# Supplementary Note: Side-chain swaps in a nanobody against a *Kosmotoga* glutamine amidotransferase domain

The target is a glutamine amidotransferase type-2 domain-containing protein from *Kosmotoga*; the sequence shown may be one domain of it. The binder is a nanobody of 119 residues. Both chains are numbered sequentially as shown, so binder numbers may differ from standard antibody schemes.

Target: MCRMLAVKSETLTDPGLYFLALKRMAEKGLRSPHGDGFGFAYSTGNEYGVFKSLKHIWDYAPPFMEINLGIFHARKASPGYALNLHHVHPFVSEICPKTWLFAHNGTIHGIKTEGIIDSQYFFKIILEELMNNSPESALLEAAKKIENERKFSSLTCILSDLENIWVMKYCAEDTDKLHTLFYMEQEDVKIISSEPIDRYVDGGNIKNLRELNNREVIKI

Starting binder: QVQLVESGGGLVQAGGTLKLSCAASGSSLSSYGLAWYRQAPGKQRELVASIVTRRYNDYADSVKGRFTISKDNAENTLYLRMNSLKPEDTAVYYCKAELWLRFPILEYWGQGTQVTVSS

All structures and binding effects described here come from computer prediction; none has been measured at the bench.

## The site

The target offers a greasy surface flanked by charge. One helix contributes G16, L17, F19 and L20, then the basic pair K23 and R24. Strand residues F38 and F51 and loop residues Y60, A61, P62, P63 and F64 extend the surface.

In the starting model, the binder's CDR2 lies along the helix: V52 sits against G16, L20 and P62, Y56 against L17 and L20, and D58 pairs with K23 and R24. From CDR3, W100 covers F19, F38, F40, F51, Y60 and P63, while I105 rests on F51 and Y60. CDR1 stays at the edge, near F64. Each round swaps residues in the best design so far, called the template.

## CDR3 tip and CDR2 floor

According to the prediction, S to D at position 30 (CDR1) with L to I at 101 and I to V at 105 (both CDR3) makes the binder no better or worse at holding the target. The template stays as it is. D30 remains at the fringe of the target's F64, as S30 was. I101 gains contact with M65, while V105 keeps F51 but loses Y60. These small hydrophobic exchanges may roughly cancel.

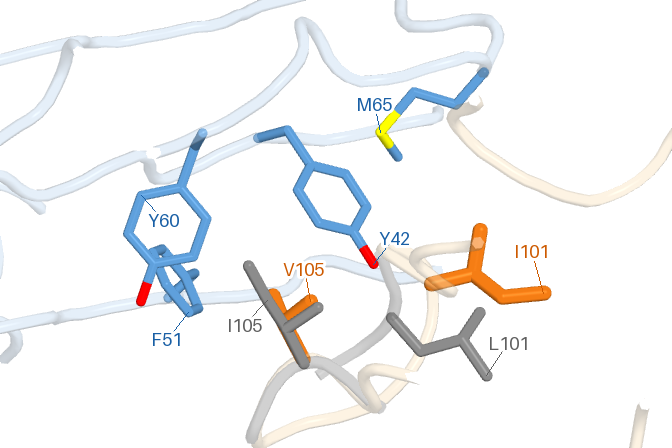
Close-up of L to I at 101 and I to V at 105, with the old side chains gray, the new ones orange and target residues Y42, F51, Y60 and M65 blue. Dashes in these pictures mark polar contacts in a single prediction; only those that persist from model to model count as bonds in the text.

It is the V to L variant at position 52 whose binding is assessed next, and that binding is predicted to be weaker than the template's. V52 is retained. In CDR2, V52 nestles against the target's G16, L20 and P62; with L52 the model settles on no reliable pose. The longer side chain is probably too large for this spot.

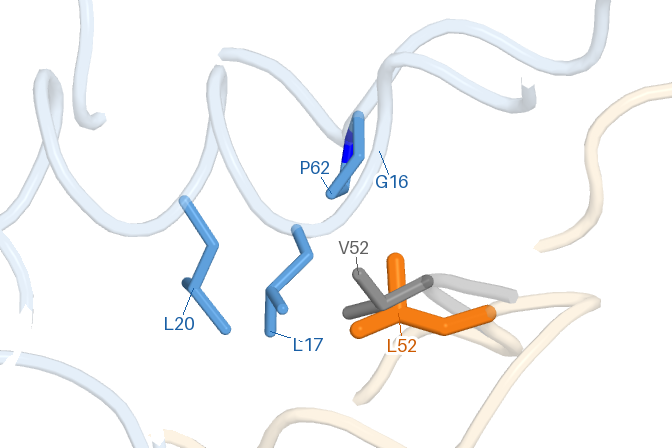
Close-up of V to L at 52, with target residues G16, L17, L20 and P62.

Note: A to M at position 35 (CDR1), S to K at 50 (CDR2), and R to G at 102 and E to G at 107 (both CDR3) are together expected to weaken the complex with the target. The template carries on. S50 had rested on A61, A35 and E107 had made only light contact, and R102 had no steady partner. No trustworthy pose emerges, so the blame cannot be divided among the four.

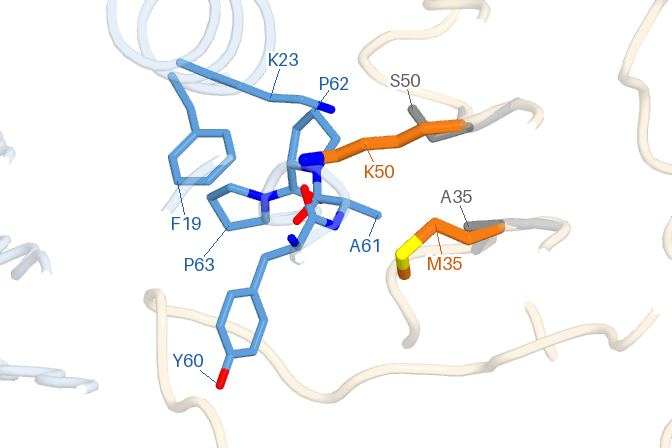
Close-up of S to K at 50 and A to M at 35, laid onto the earlier pose, with target residues F19, K23, Y60, A61, P62 and P63.

Shown here is the binder carrying W to M at position 100, which underperforms the template in predicted binding. W100 stays. This CDR3 residue spans the target's F19, F38, F40, F51, Y60 and P63, and M100 yields no dependable pose. Losing an aromatic ring amid so many aromatic neighbors is a likely reason.

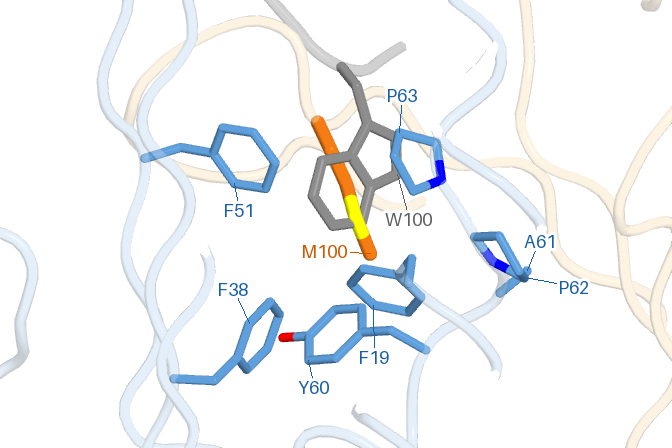
Close-up of W to M at 100, with target residues F19, F38, F51, Y60, A61, P62 and P63.

## CDR1 and the helix-facing side of CDR2

According to the prediction, S to F at position 31 (CDR1), Y to W at 56 (CDR2) and R to F at 102 (CDR3) make the binder worse at holding the target. None is kept. Y56 had been seated on L17, L20 and D202, S31 only brushed F64, and R102 lacked a steady contact. The bulkier W56 may crowd the helix, but the pose is unreliable and the swaps were not separated.

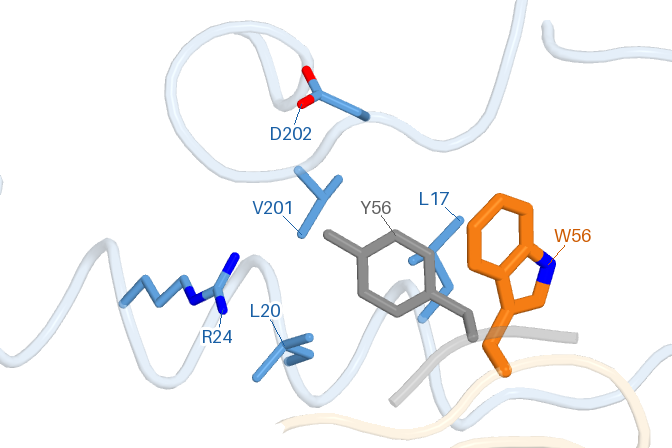
Close-up of Y to W at 56, with target residues L17, L20, R24, V201 and D202.

It is the Y to M variant at position 32 whose binding is assessed in this round, and that binding is predicted to be stronger than the template's. M32 therefore joins the template. This CDR1 residue only grazes the target's F64 before and after, so its own contacts don't explain the gain. Changes appear elsewhere: I51 reaches F64, E98 rests on Y60, and K96 hydrogen-bonds to the backbone of D59, while D58 keeps R24 but loses K23.

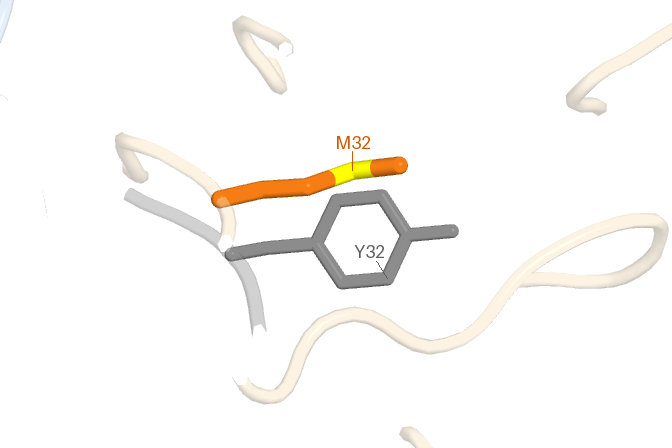
Close-up of Y to M at 32, where no target residue is close enough to be drawn.

Note: S to R at position 30 and L to Y at 34 (both CDR1), with R to I at 54 and Y to R at 56 (both CDR2), are expected to weaken the complex with the target severely. The template is unchanged. R54 had paired with the target's D14 and touched F64, and Y56 had covered L17 and L20. I54 cannot keep that charge pairing, and R56 puts a charge where an aromatic ring met leucines; either could contribute, though no confident pose shows how.

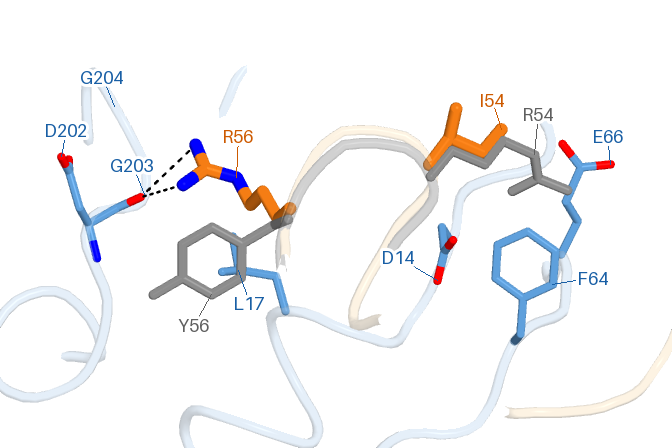
Close-up of Y to R at 56 and R to I at 54, with target residues D14, L17, F64, E66, D202, G203 and G204.

Shown here is the binder carrying D to H at position 58, which underperforms the template by a wide margin in predicted binding. D58 remains. In CDR2, D58 touches L20 and forms a salt bridge with R24. Histidine lacks aspartate's negative charge, which probably matters beside K23 and R24; the model finds no convincing pose.

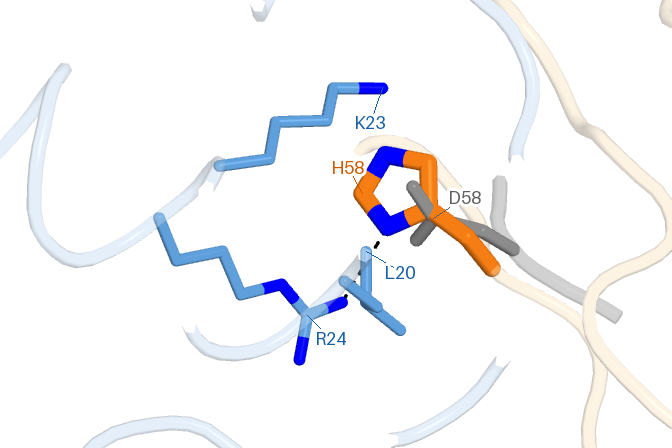
Close-up of D to H at 58, with target residues L20, K23 and R24.

## CDR3 flanks, CDR1 and position 100

According to the prediction, S to Y at position 31 (CDR1), with E to I at 98 and I to M at 105 (both CDR3), makes the binder worse at holding the target. The template stands. E98 had rested on Y60 and A61 and hydrogen-bonded to A61's backbone; I98 only skims both. M105 keeps F51 and Y60 but loses F38. New salt bridges from D58 to K23 and D61 to K28 do not rescue the result. The hydrogen bond that isoleucine's side chain cannot make is one plausible cause.

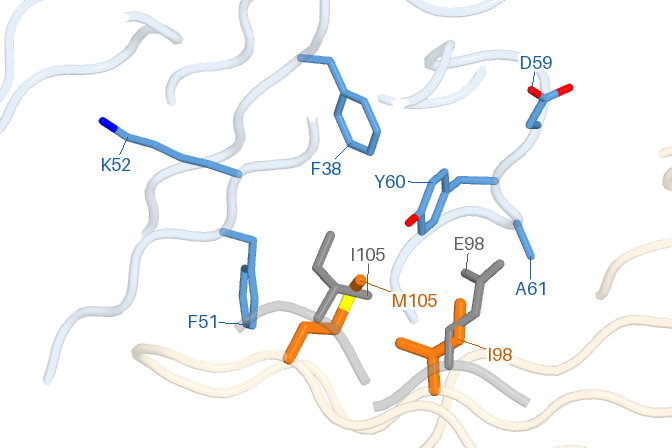
Close-up of I to M at 105 and E to I at 98, with target residues F38, F51, K52, D59, Y60 and A61.

It is the variant with L to I at position 29 and M to Y at 32 (both CDR1), plus R to S at 55 (CDR2), whose binding is assessed now, and that binding is predicted to be far weaker than the template's. M32 stays. Positions 29 and 55 had no steady target contact, and M32 only grazed F64, so the contacts leave the size of this drop unexplained. Returning tyrosine to 32 fits the earlier gain from methionine, but does not isolate it.

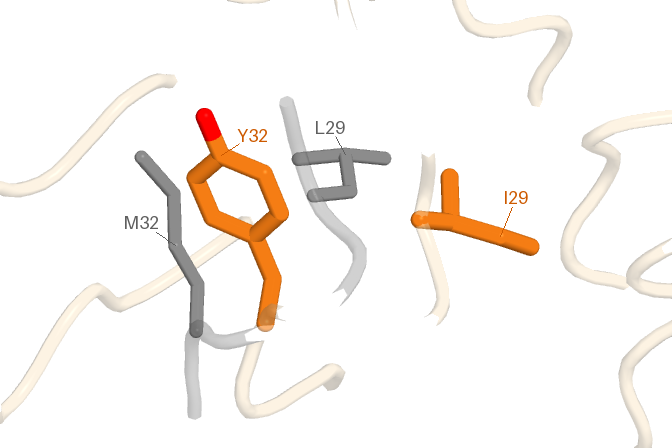
Close-up of M to Y at 32 and L to I at 29, where no target residue is close enough to be drawn.

Note: S to N at position 31 (CDR1), with W to Y at 100, L to A at 101 and P to E at 104 (all CDR3), is expected to strengthen the complex with the target. All four enter the template. Y100 touches fewer residues than W100, keeping F51 and P63, but its side chain hydrogen-bonds to the backbone of A61. A101 gives up M65, and N31 and E104 make only slight contact. R102 now bonds to the backbone of Y48. Tyrosine's mix of ring and polar group may help, though the four share the credit.

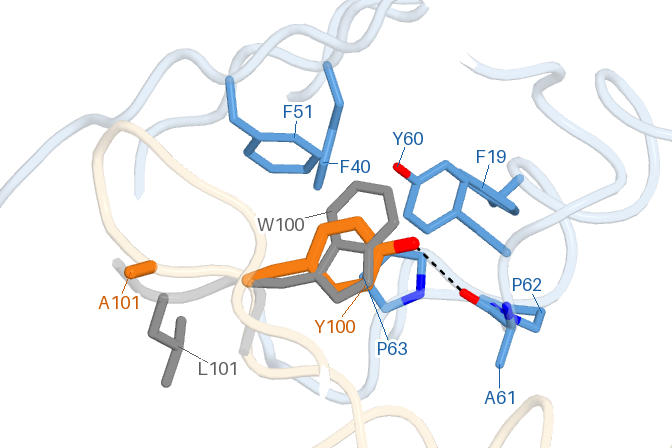
Close-up of W to Y at 100 and L to A at 101, with target residues F19, F40, F51, Y60, A61, P62 and P63.

## Acidic positions and the ends of CDR3

Shown here is the binder carrying D to E at position 58 (CDR2), with E to S at 98 and I to T at 105 (both CDR3), which underperforms the template in predicted binding. All three are dropped. E58 still touches L20 but pairs with K23 instead of R24. S98 loses Y60 and A61 altogether, and T105 keeps only F51. The smaller, more polar threonine suits this greasy patch poorly, a likely part of the loss.

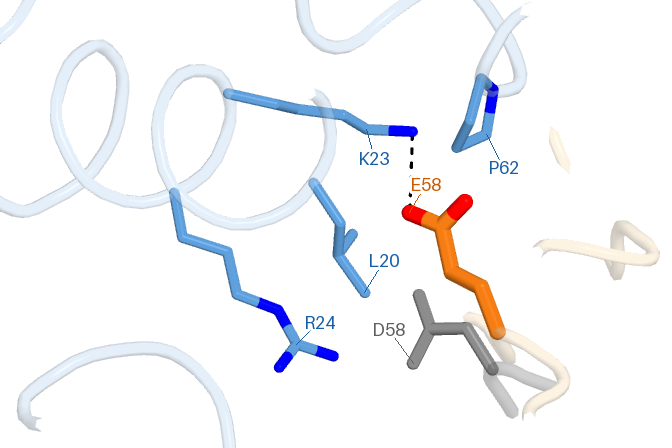
Close-up of D to E at 58, with target residues L20, K23, R24 and P62.

According to the prediction, N to L at position 31 (CDR1), V to I at 52 (CDR2), and E to Y at 98 and I to W at 105 (both CDR3) make the binder far worse at holding the target. The template keeps its residues. The whole pose shifts. I52 loses L20, Y98 moves its hydrogen bond from the backbone of A61 to that of P62, and W105 trades F38 for P63. R54 also loses its salt bridge with D14. Added bulk may force the shift, but no single swap can be blamed.

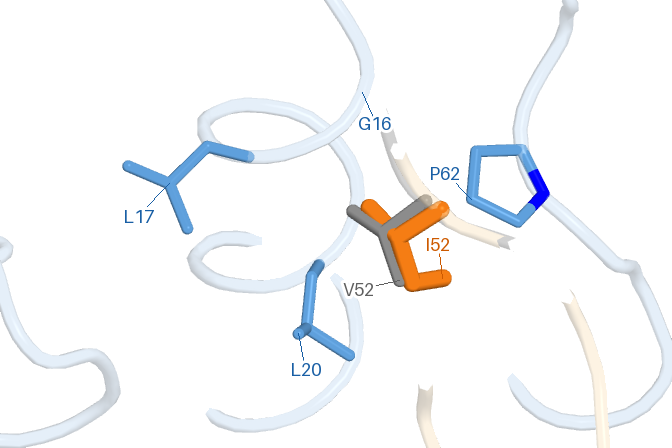
Close-up of V to I at 52, with target residues G16, L17, L20 and P62.

It is the R to D variant at position 102 whose binding is assessed here, and that binding is predicted to be on par with the template's. R102 stays for now. This CDR3 residue had touched Y48 and bonded to the backbones of Y48 and V50; D102 merely brushes F51. Those contacts therefore seem dispensable in the model.

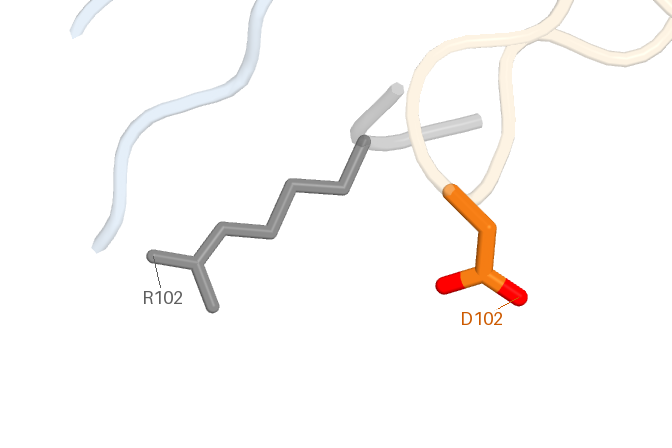
Close-up of R to D at 102, with the old binder laid onto the new pose and no target residue close enough to be drawn.

Note: R to T at position 55 (CDR2), with E to D at 98 and R to D at 102 (both CDR3), is expected to strengthen the complex with the target greatly. All three are adopted. D98 keeps Y60 and the hydrogen bond to A61's backbone through a shorter acidic side chain. T55 and D102 have no steady contact. N31 gains a backbone-to-backbone hydrogen bond with F64, and E107 reaches K55. Since D102 alone changed little, the gain probably depends on T55, D98 or the combination; the contacts do not settle which.

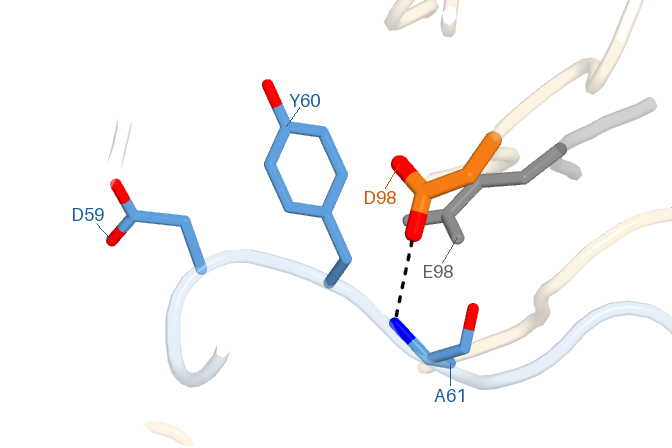
Close-up of E to D at 98, with target residues D59, Y60 and A61.

This last template is the best design overall, predicted to bind far better than the start.

Final binder: QVQLVESGGGLVQAGGTLKLSCAASGSSLSNMGLAWYRQAPGKQRELVASIVTRTYNDYADSVKGRFTISKDNAENTLYLRMNSLKPEDTAVYYCKADLYADFEILEYWGQGTQVTVSS

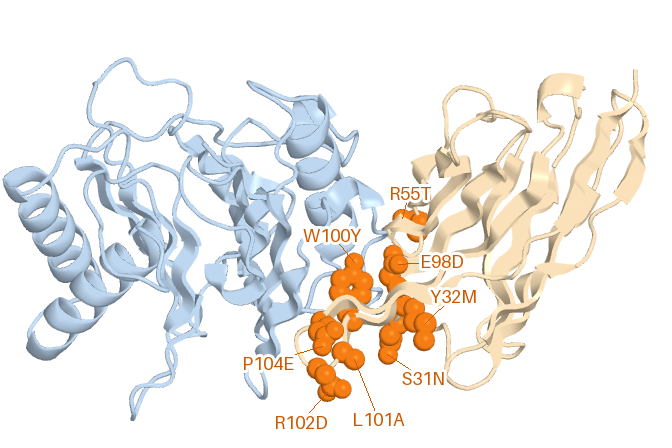
The whole final complex, with the target pale blue, the binder pale orange and the side chains that differ from the start as orange spheres.

## What this target wants from a binder

The predictions favor a CDR2 that fits closely along the helix. Position 52 wants a small hydrophobic residue: valine holds, leucine alone weakens binding, and isoleucine appears in a losing group. Position 56 seems to want tyrosine against L17 and L20, though tryptophan and arginine were tried only in company. Position 58 wants a negative charge facing R24. Histidine is costly by itself, and the longer glutamate looks no better, with less certainty.

In CDR3, position 100 wants an aromatic side chain among F51, P62 and P63. Methionine fails alone, while tyrosine, which also reaches A61's backbone, arrives in a winning group. Position 98 favors a short acid that keeps Y60 and the A61 backbone; isoleucine, serine and tyrosine all sit in losing groups. Position 105 favors a branched hydrophobic residue against F51: isoleucine is kept and valine is tolerated in a neutral group, whereas methionine, threonine and tryptophan accompany losses.

Positions with little contact still count. Methionine at 32 helps alone for reasons the contacts do not reveal, while 102 tolerates aspartate. The main things to avoid are extra bulk at 52, loss of charge at 58 and loss of the aromatic ring at 100.